Designing a nanobody against guanylate kinase

A glutamate sat on a strand of guanylate kinase, the target of this design, with a second acidic side chain nearby. The starting nanobody met the pair with an arginine from CDR3, while CDR1 and CDR2 lay against neighboring loops and a helix. All the structures here were computed, and every change in binding was a prediction rather than a measurement.

Target sequence: MVQKGPRPLVLCGPSGSGKSTLLKRLLKEFPDKFGFSVSHTTRAPRPGEKDGIHYHFTNKDDMLAAIEKGEFLETATFSGNMYGTSKKAVEHVRRTGRICVLDIEMEGVKQVKKTDLDPLLVFVMPPSIEELERRLRARNTEQEDALKKRLETAKREIEFGKF

Starting nanobody: QVKLQESGGGLVQPGGSLRLSCASSVPIASLNSMGWYRQAPGKQRELVAGINQAGTAAYADSVKGRFTISRDDAKNTVFLQMNSLTTEDTAVYYCNAVIPLRKWSLYYWGQGTQVTVSS

This is the structural model for those sequences.
Amino acid sequence: MVQKGPRPLVLCGPSGSGKSTLLKRLLKEFPDKFGFSVSHTTRAPRPGEKDGIHYHFTNKDDMLAAIEKGEFLETATFSGNMYGTSKKAVEHVRRTGRICVLDIEMEGVKQVKKTDLDPLLVFVMPPSIEELERRLRARNTEQEDALKKRLETAKREIEFGKF
Amino acid sequence: QVKLQESGGGLVQPGGSLRLSCASSVPIASLNSMGWYRQAPGKQRELVAGINQAGTAAYADSVKGRFTISRDDAKNTVFLQMNSLTTEDTAVYYCNAVIPLRKWSLYYWGQGTQVTVSS
């Protein structure tokens, strides 16, 4: 029998929902159980970012070719840039016997659900939209219009998590 | 808690070598990317070298060809071999772990070790 790795853990939920807090707690309680993969992106590196460390930086043509070859588990596009999780990156983590954690967008979640990996899906919900707004306003250095757009995005993500 | 502890710093003459070590309290395979940063007096902390779980290394331009990063997952240790040192390499060197997520990263930092290059 060929041994398969653990089921991936897919985290989804709006910004400010508590995903980072949850992940820190999981790592504290279970320091040897989890692993992580480096995403591909077509976004240019920011100062201090290095290829292979923070992202696998690529271009749109190369990423589209890799998608056509079936090299990605999921991909998403936002703000004009493509992002993706390669099958090889996830398999590398799973071969160590660790749960691969994926923090991905709704479109990526839909794609991973269709795979044979049998992912464990965890939607991280804020207590309410009102509490999410309070948390975002408490941290916010942005104008009201930007905050409203973030809240509308979060409302759509919360509705997705219910289904 | 994830704890990172550096060792191997010290005083060395220009042209000399040092090897830094970073011990992790948890398996570094669980942390993904490991790296070294440095901060000289009056300067911003800057990336020196990083290495991912596949062993792929990346370097700042200022240290390419002189420094080599490596990892030993079985020993939970990351190393930085520093050769051909100059006074411009004088800094506190920090080990770090980077857990790269889709839109944010989780960082863990060591306390730092002083490297002083002086004649």

Residues are numbered sequentially along each chain, not by an antibody scheme. Mutations were always in the nanobody, and each variant was compared with its parent, the best design up to that point.

1. N52E and R102E put acids into CDR2 and CDR3. Asn52 had hydrogen-bonded to the backbone of target Gly52, while Arg102 had formed salt bridges with the target's Glu74 and Glu105 and hydrogen bonds with its Ser39 and Thr85. Predicted affinity fell sharply, and the parent stayed. No reliable pose emerged, so the new contacts were unknown. Charge repulsion at position 102 was a plausible cause, though the two mutations could not be separated.

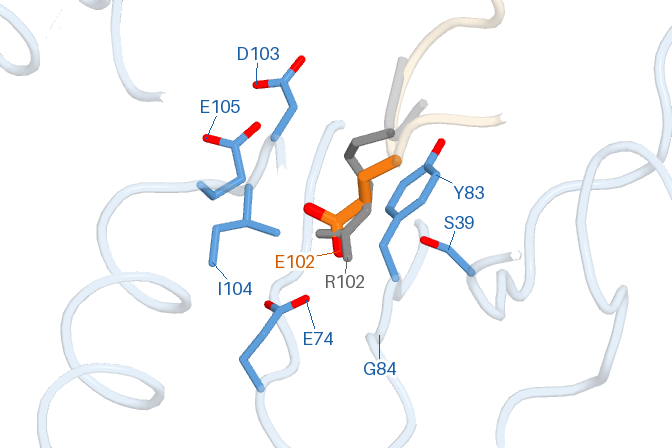
R102E near target Ser39, Glu74 and Glu105, with the old side chain in gray, the new one in orange and target residues in blue. Dashes in these pictures mark polar contacts in a single prediction; the text follows the consensus of the predictions, so the two can differ.

2. K103S and W104D shortened two CDR3 side chains. Lys103 had rested against target Phe78 and Glu105, and Trp104 had touched target Ser20 and hydrogen-bonded to target Asp103. The variant ranked about level with the parent and was not kept. Ser103 made hydrogen bonds to the target's Lys19 and Asp103, and Asp104 found a salt bridge with its Arg139. These gains may have been offset by the packing lost along the loop.

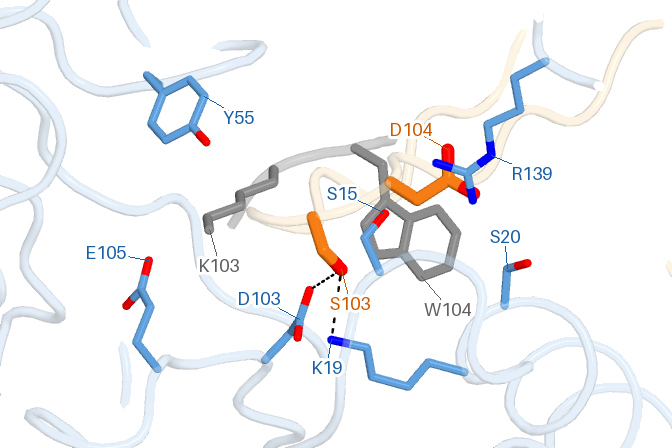
K103S and W104D with target Lys19, Ser20, Asp103, Glu105 and Arg139.

3. N52S, on its own, shortened the CDR2 asparagine that bonded to the backbone of target Gly52. Predicted affinity was essentially unchanged, and the parent was retained. The serine only grazed the target's Gly52 and Ile53, suggesting that the lost hydrogen bond had contributed little.

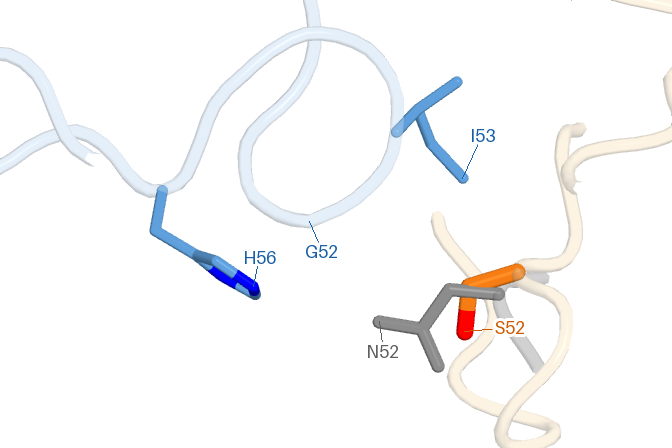
N52S beside target Gly52, Ile53 and His56.

4. N32T placed a branched side chain in CDR1, where Asn32 had hydrogen-bonded to the backbone of target Phe36. The calculation showed no real preference, so the parent stood. Thr32 hardly reached the target's Phe36 and Val38, and the nanobody's Pro100 lost its packing against that valine. This hydrogen bond, too, appeared dispensable.

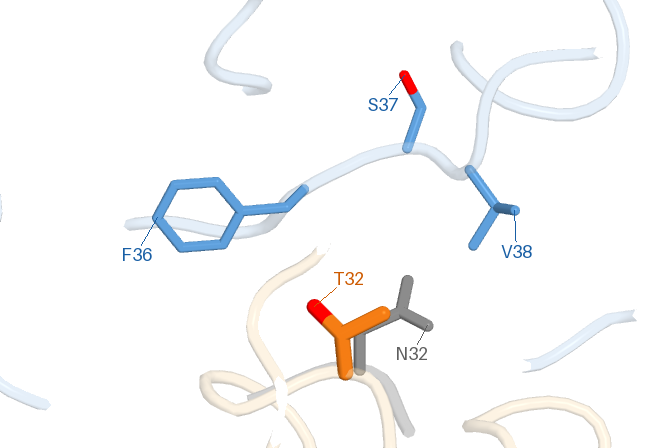
N32T next to target Phe36, Ser37 and Val38.

5. S33Y in CDR1 came with T56I in CDR2. Ser33 had both packed against target Ile53 and hydrogen-bonded to its backbone, whereas Thr56 had merely brushed that residue. The pair came out behind in the prediction and was dropped. Tyr33 kept the packing without the bond, and Ile56 found no lasting contact. The nanobody's Asn52 and Ala58 also lost their hold on the same target loop, perhaps because the bulky ring pushed it away.

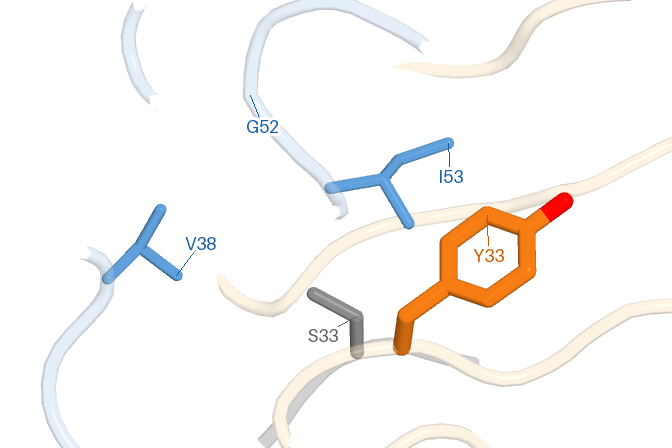
S33Y with target Val38, Gly52 and Ile53.

6. G50D and Y107W enlarged two residues at the fringe of the interface. Gly50 in CDR2 had lain lightly against target Ile53, and Tyr107 in CDR3 against target His54. The calculation disfavored the variant, leaving the parent in place. Asp50 packed against the target's Lys50 and Ile53 without forming a salt bridge, and Trp107 remained peripheral. The nanobody's Ser33 and Asn52 both lost their bonds to the target backbone, so crowding by the aspartate was a possible explanation.

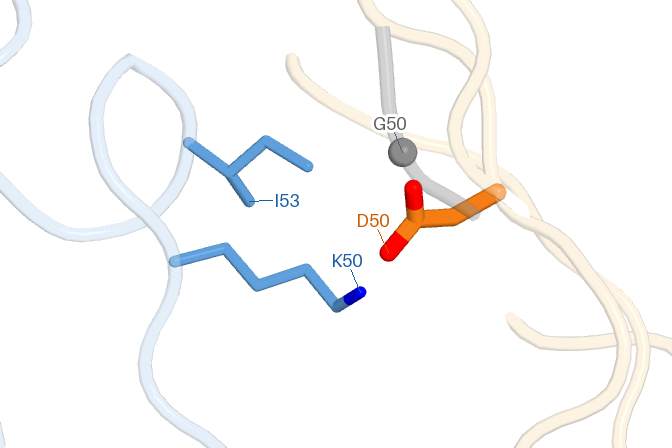
G50D beside target Lys50 and Ile53.

7. Q53N and A54E changed adjacent CDR2 residues. Gln53 had leaned on His92 in a target helix, and Ala54 had made no consistent contact. Predicted affinity rose, and this variant became the parent. Asn53 hydrogen-bonded to the backbone of target Phe36 and, through its own backbone, to target His92, while Glu54 took over the packing against that histidine. The two seemed to share the work, and neither could be credited alone.

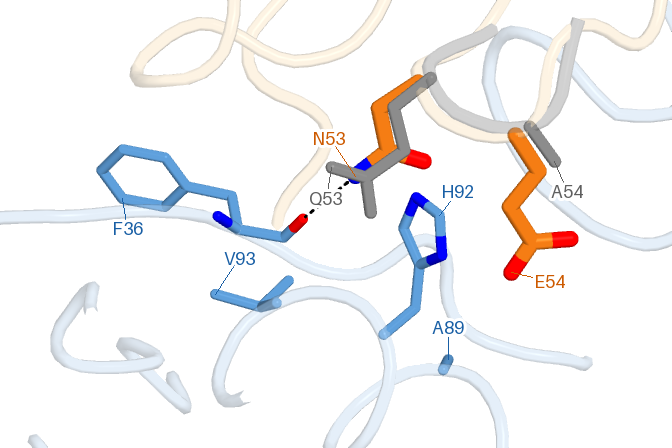
Q53N and A54E with target Phe36, Ala89, His92 and Val93.

8. K103T replaced the CDR3 lysine lying against target Phe78 and Glu105. The ranking hardly moved, and the mutation was not adopted. Thr103 still packed on the phenylalanine, although neighboring Arg102 lost contacts with the target's Ser39 and Glu105. As in variant 2, a positive charge at position 103 looked unnecessary.

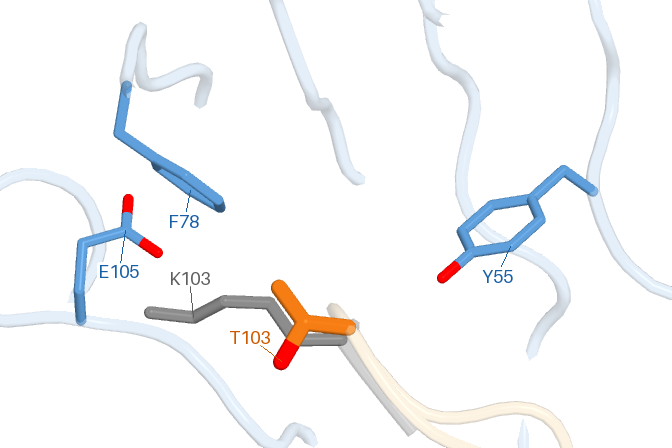
K103T near target Tyr55, Phe78 and Glu105.

9. S33G removed the side chain bonded to the backbone of target Ile53, and P100E replaced a CDR3 proline nestled against target Val38 and His54. Together they were expected to hurt binding, and both were discarded. Gly33 had no persistent contact. Glu100 packed against target Tyr55 but brought its negative charge close to target Glu49. The missing hydrogen bond, the repulsion or the loss of proline's rigidity could each have contributed.

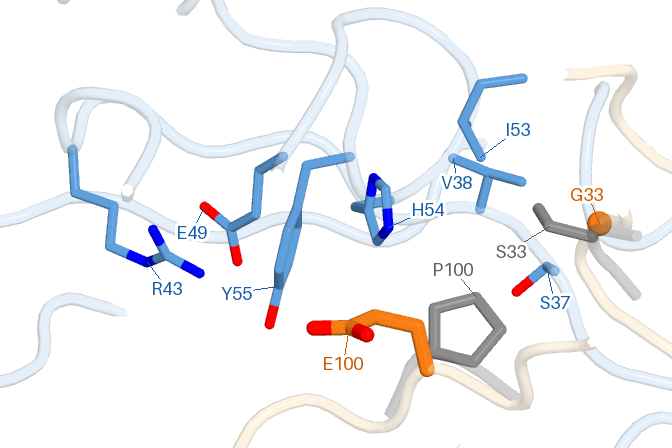
P100E and S33G with target Val38, Glu49, Ile53, His54 and Tyr55.

10. P100E appeared again, now with R102L. The proline had packed against the target's Val38 and His54, and the arginine had paired with its Glu74 and Glu105. This variant ranked far worse than the parent and was set aside. Leu102 packed among target Tyr83, Asp103, Ile104 and Glu105 but could make no salt bridges, and Glu100 again sat near target Glu49. Removing a positive charge and adding a negative one probably both clashed with this acidic surface.

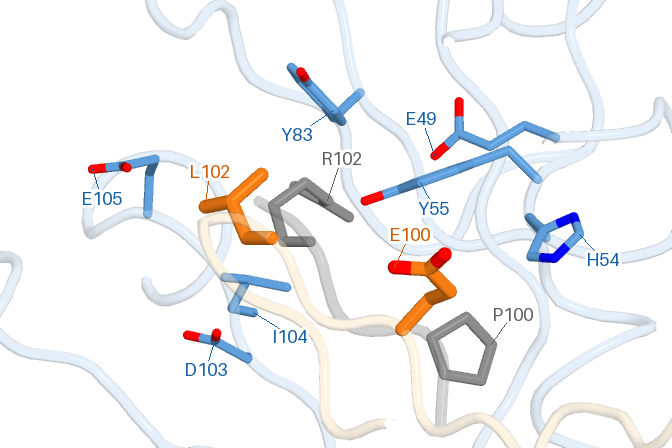
R102L and P100E with target Glu49, His54, Tyr83, Asp103, Ile104 and Glu105.

11. R102I changed only the arginine, which had bridged the two target glutamates and hydrogen-bonded to target Ser39 and Thr85. Predicted affinity fell, so the arginine stayed. Ile102 packed against the target's Phe78, Tyr83, Ile104 and Glu105, but the salt bridges and hydrogen bonds were gone. This single mutation implied that hydrophobic packing could not replace the polar network of the guanidinium group.

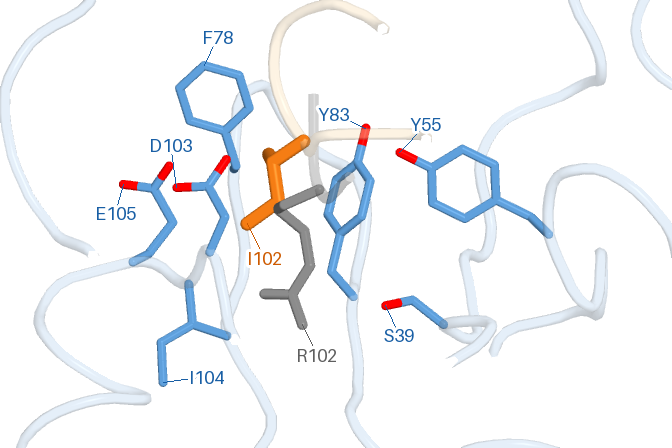
R102I among target Ser39, Phe78, Tyr83, Ile104 and Glu105.

12. S33R and R102K put a long basic side chain in place of the serine at target Ile53, and a lysine in place of the arginine at target Glu74 and Glu105. The calculation strongly disfavored the combination, and it was abandoned. The model gave no trustworthy pose from which to read contacts. Lysine preserved the charge but could not offer arginine's spread of hydrogen bonds, and Arg33 may have been too large; either might have been responsible.

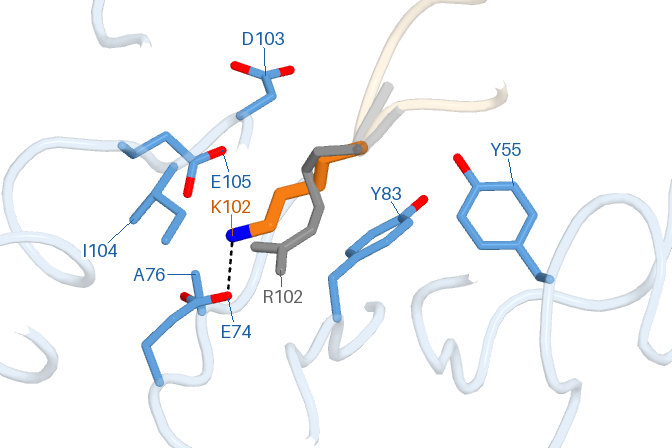
R102K near target Glu74, Tyr83, Asp103 and Glu105.

13. A29L enlarged a CDR1 alanine that had only skimmed target Phe34, Gly35 and Arg98. The variant came out ahead in the prediction and took over as parent. Leu29 packed against the target's Thr96 and Arg98, although the nanobody's Asn53 lost its bond to the backbone of target Phe36. The longer nonpolar side chain probably filled space that alanine had left empty.

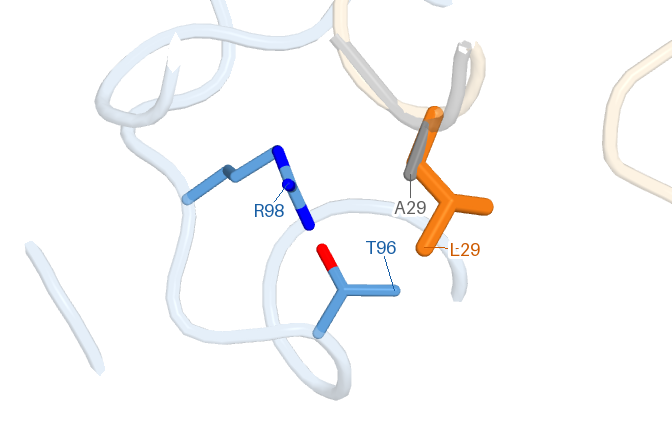
A29L beside target Thr96 and Arg98.

14. V26L and P27T altered the start of CDR1, where Val26 had rested on target Pro31 and Pro27 on target Asp32. The result ranked worse and was not carried forward. Leu26 kept its contact, and Thr27 gained hydrogen bonds to the target's Asp32 and Arg98. Farther along CDR1, however, Ser30 and Asn32 each lost a bond to the target backbone. The original pair may have held the loop in a better shape.

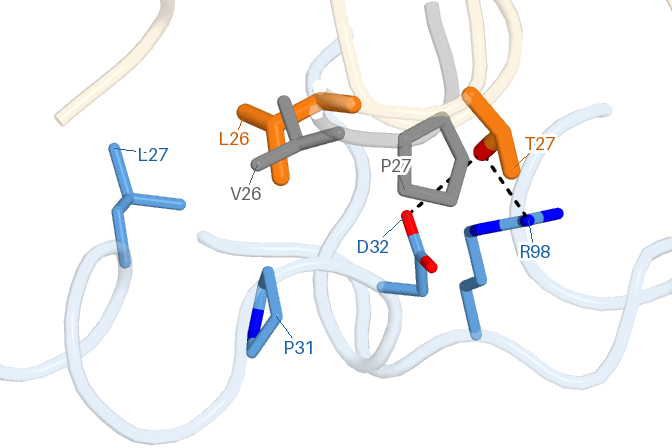
P27T and V26L with target Leu27, Pro31, Asp32 and Arg98.

15. P100F and Y107R both fell in CDR3. Pro100 had fitted against target Val38 and His54, and Tyr107 had scarcely touched that histidine. Predicted affinity dropped, and the parent was kept. Phe100 packed on the histidine but not the valine, Arg107 stayed marginal, and the nanobody's Ser33 lost its bond to target Ile53. With an aromatic and an acid both tried at position 100, proline's compact shape looked preferable, though it was never replaced alone.

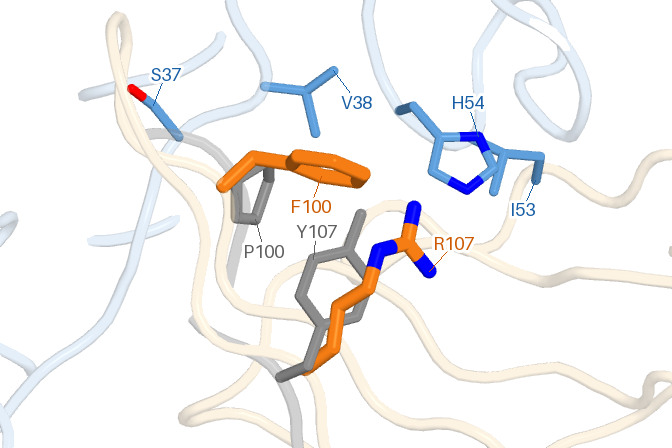
P100F and Y107R with target Ser37, Val38, Ile53 and His54.

16. N32T returned, joined by S105R in CDR3. Asn32 had bonded to the backbone of target Phe36, while Ser105 had had no regular partner. The calculation favored this variant, making it the new parent. Arg105 formed a salt bridge with target Glu49 and packed against target His54, despite lying near the positive charge of target Arg43. Thr32 packed on target Phe36, and the nanobody's Asn53 regained its bond there. Since N32T alone had been neutral on an earlier parent, the arginine was the likelier source of the gain.

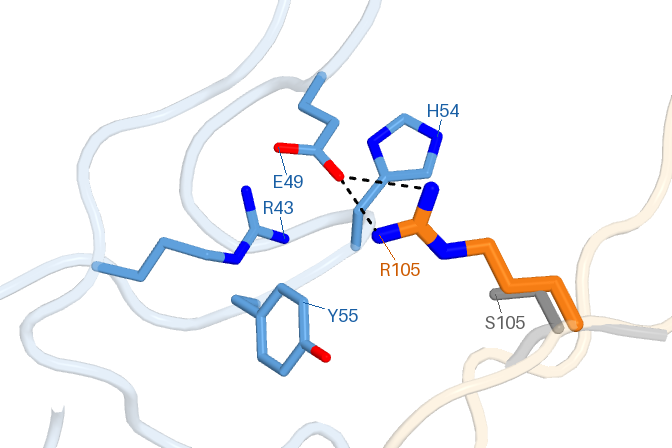
S105R with target Arg43, Glu49, His54 and Tyr55.

17. S33A removed the hydroxyl at the backbone of target Ile53, and K103S shortened the lysine resting on target Phe78. The variant ranked behind the parent and was dropped. Ala33 kept the packing but not the hydrogen bond, and Ser103 bonded to target Asp103. Position 103 had tolerated change before, which pointed to the lost hydroxyl as the more probable cause.

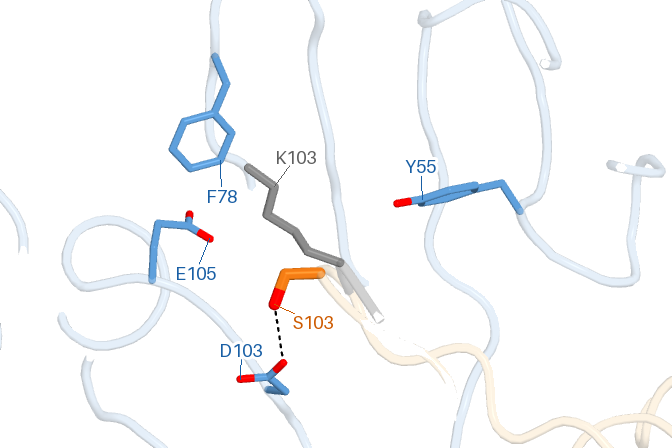
K103S near target Tyr55, Phe78, Asp103 and Glu105.

The best design was variant 16, carrying A29L, N32T, Q53N, A54E and S105R. It ranked far better than the starting nanobody in the prediction, and its interface was modelled with confidence.

Final nanobody: QVKLQESGGGLVQPGGSLRLSCASSVPILSLTSMGWYRQAPGKQRELVAGINNEGTAAYADSVKGRFTISRDDAKNTVFLQMNSLTTEDTAVYYCNAVIPLRKWRLYYWGQGTQVTVSS

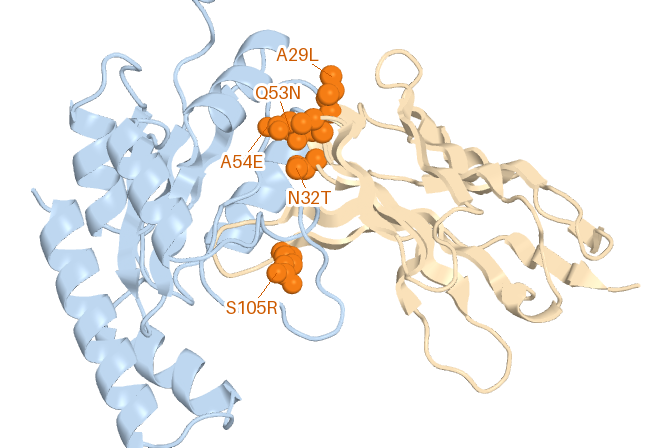
The whole final complex, with the target in pale blue, the nanobody in pale orange and the side chains that differ from the start as orange spheres.

For this target, the predictions favored an arginine at nanobody position 102, pairing with the target's Glu74 and Glu105 and bonding to its Ser39 and Thr85. They also favored a small hydroxyl side chain at position 33 against target Ile53 and a proline at position 100 against target Val38 and His54, although both were changed only alongside other mutations. Around that core, the preferred additions came at positions with little contact to lose: a leucine at 29 for target Thr96 and Arg98, an Asn53 and Glu54 pair for target His92, and probably an arginine at 105 for target Glu49. Nanobody positions 32, 52 and 103 accepted small polar replacements.

The calculations argued against trading Arg102 for a hydrophobic residue. Less directly, they disfavored acids facing the target's glutamates, extra bulk at nanobody positions 33 and 50, and new contacts that came at the cost of CDR1's hydrogen bonds to the target backbone.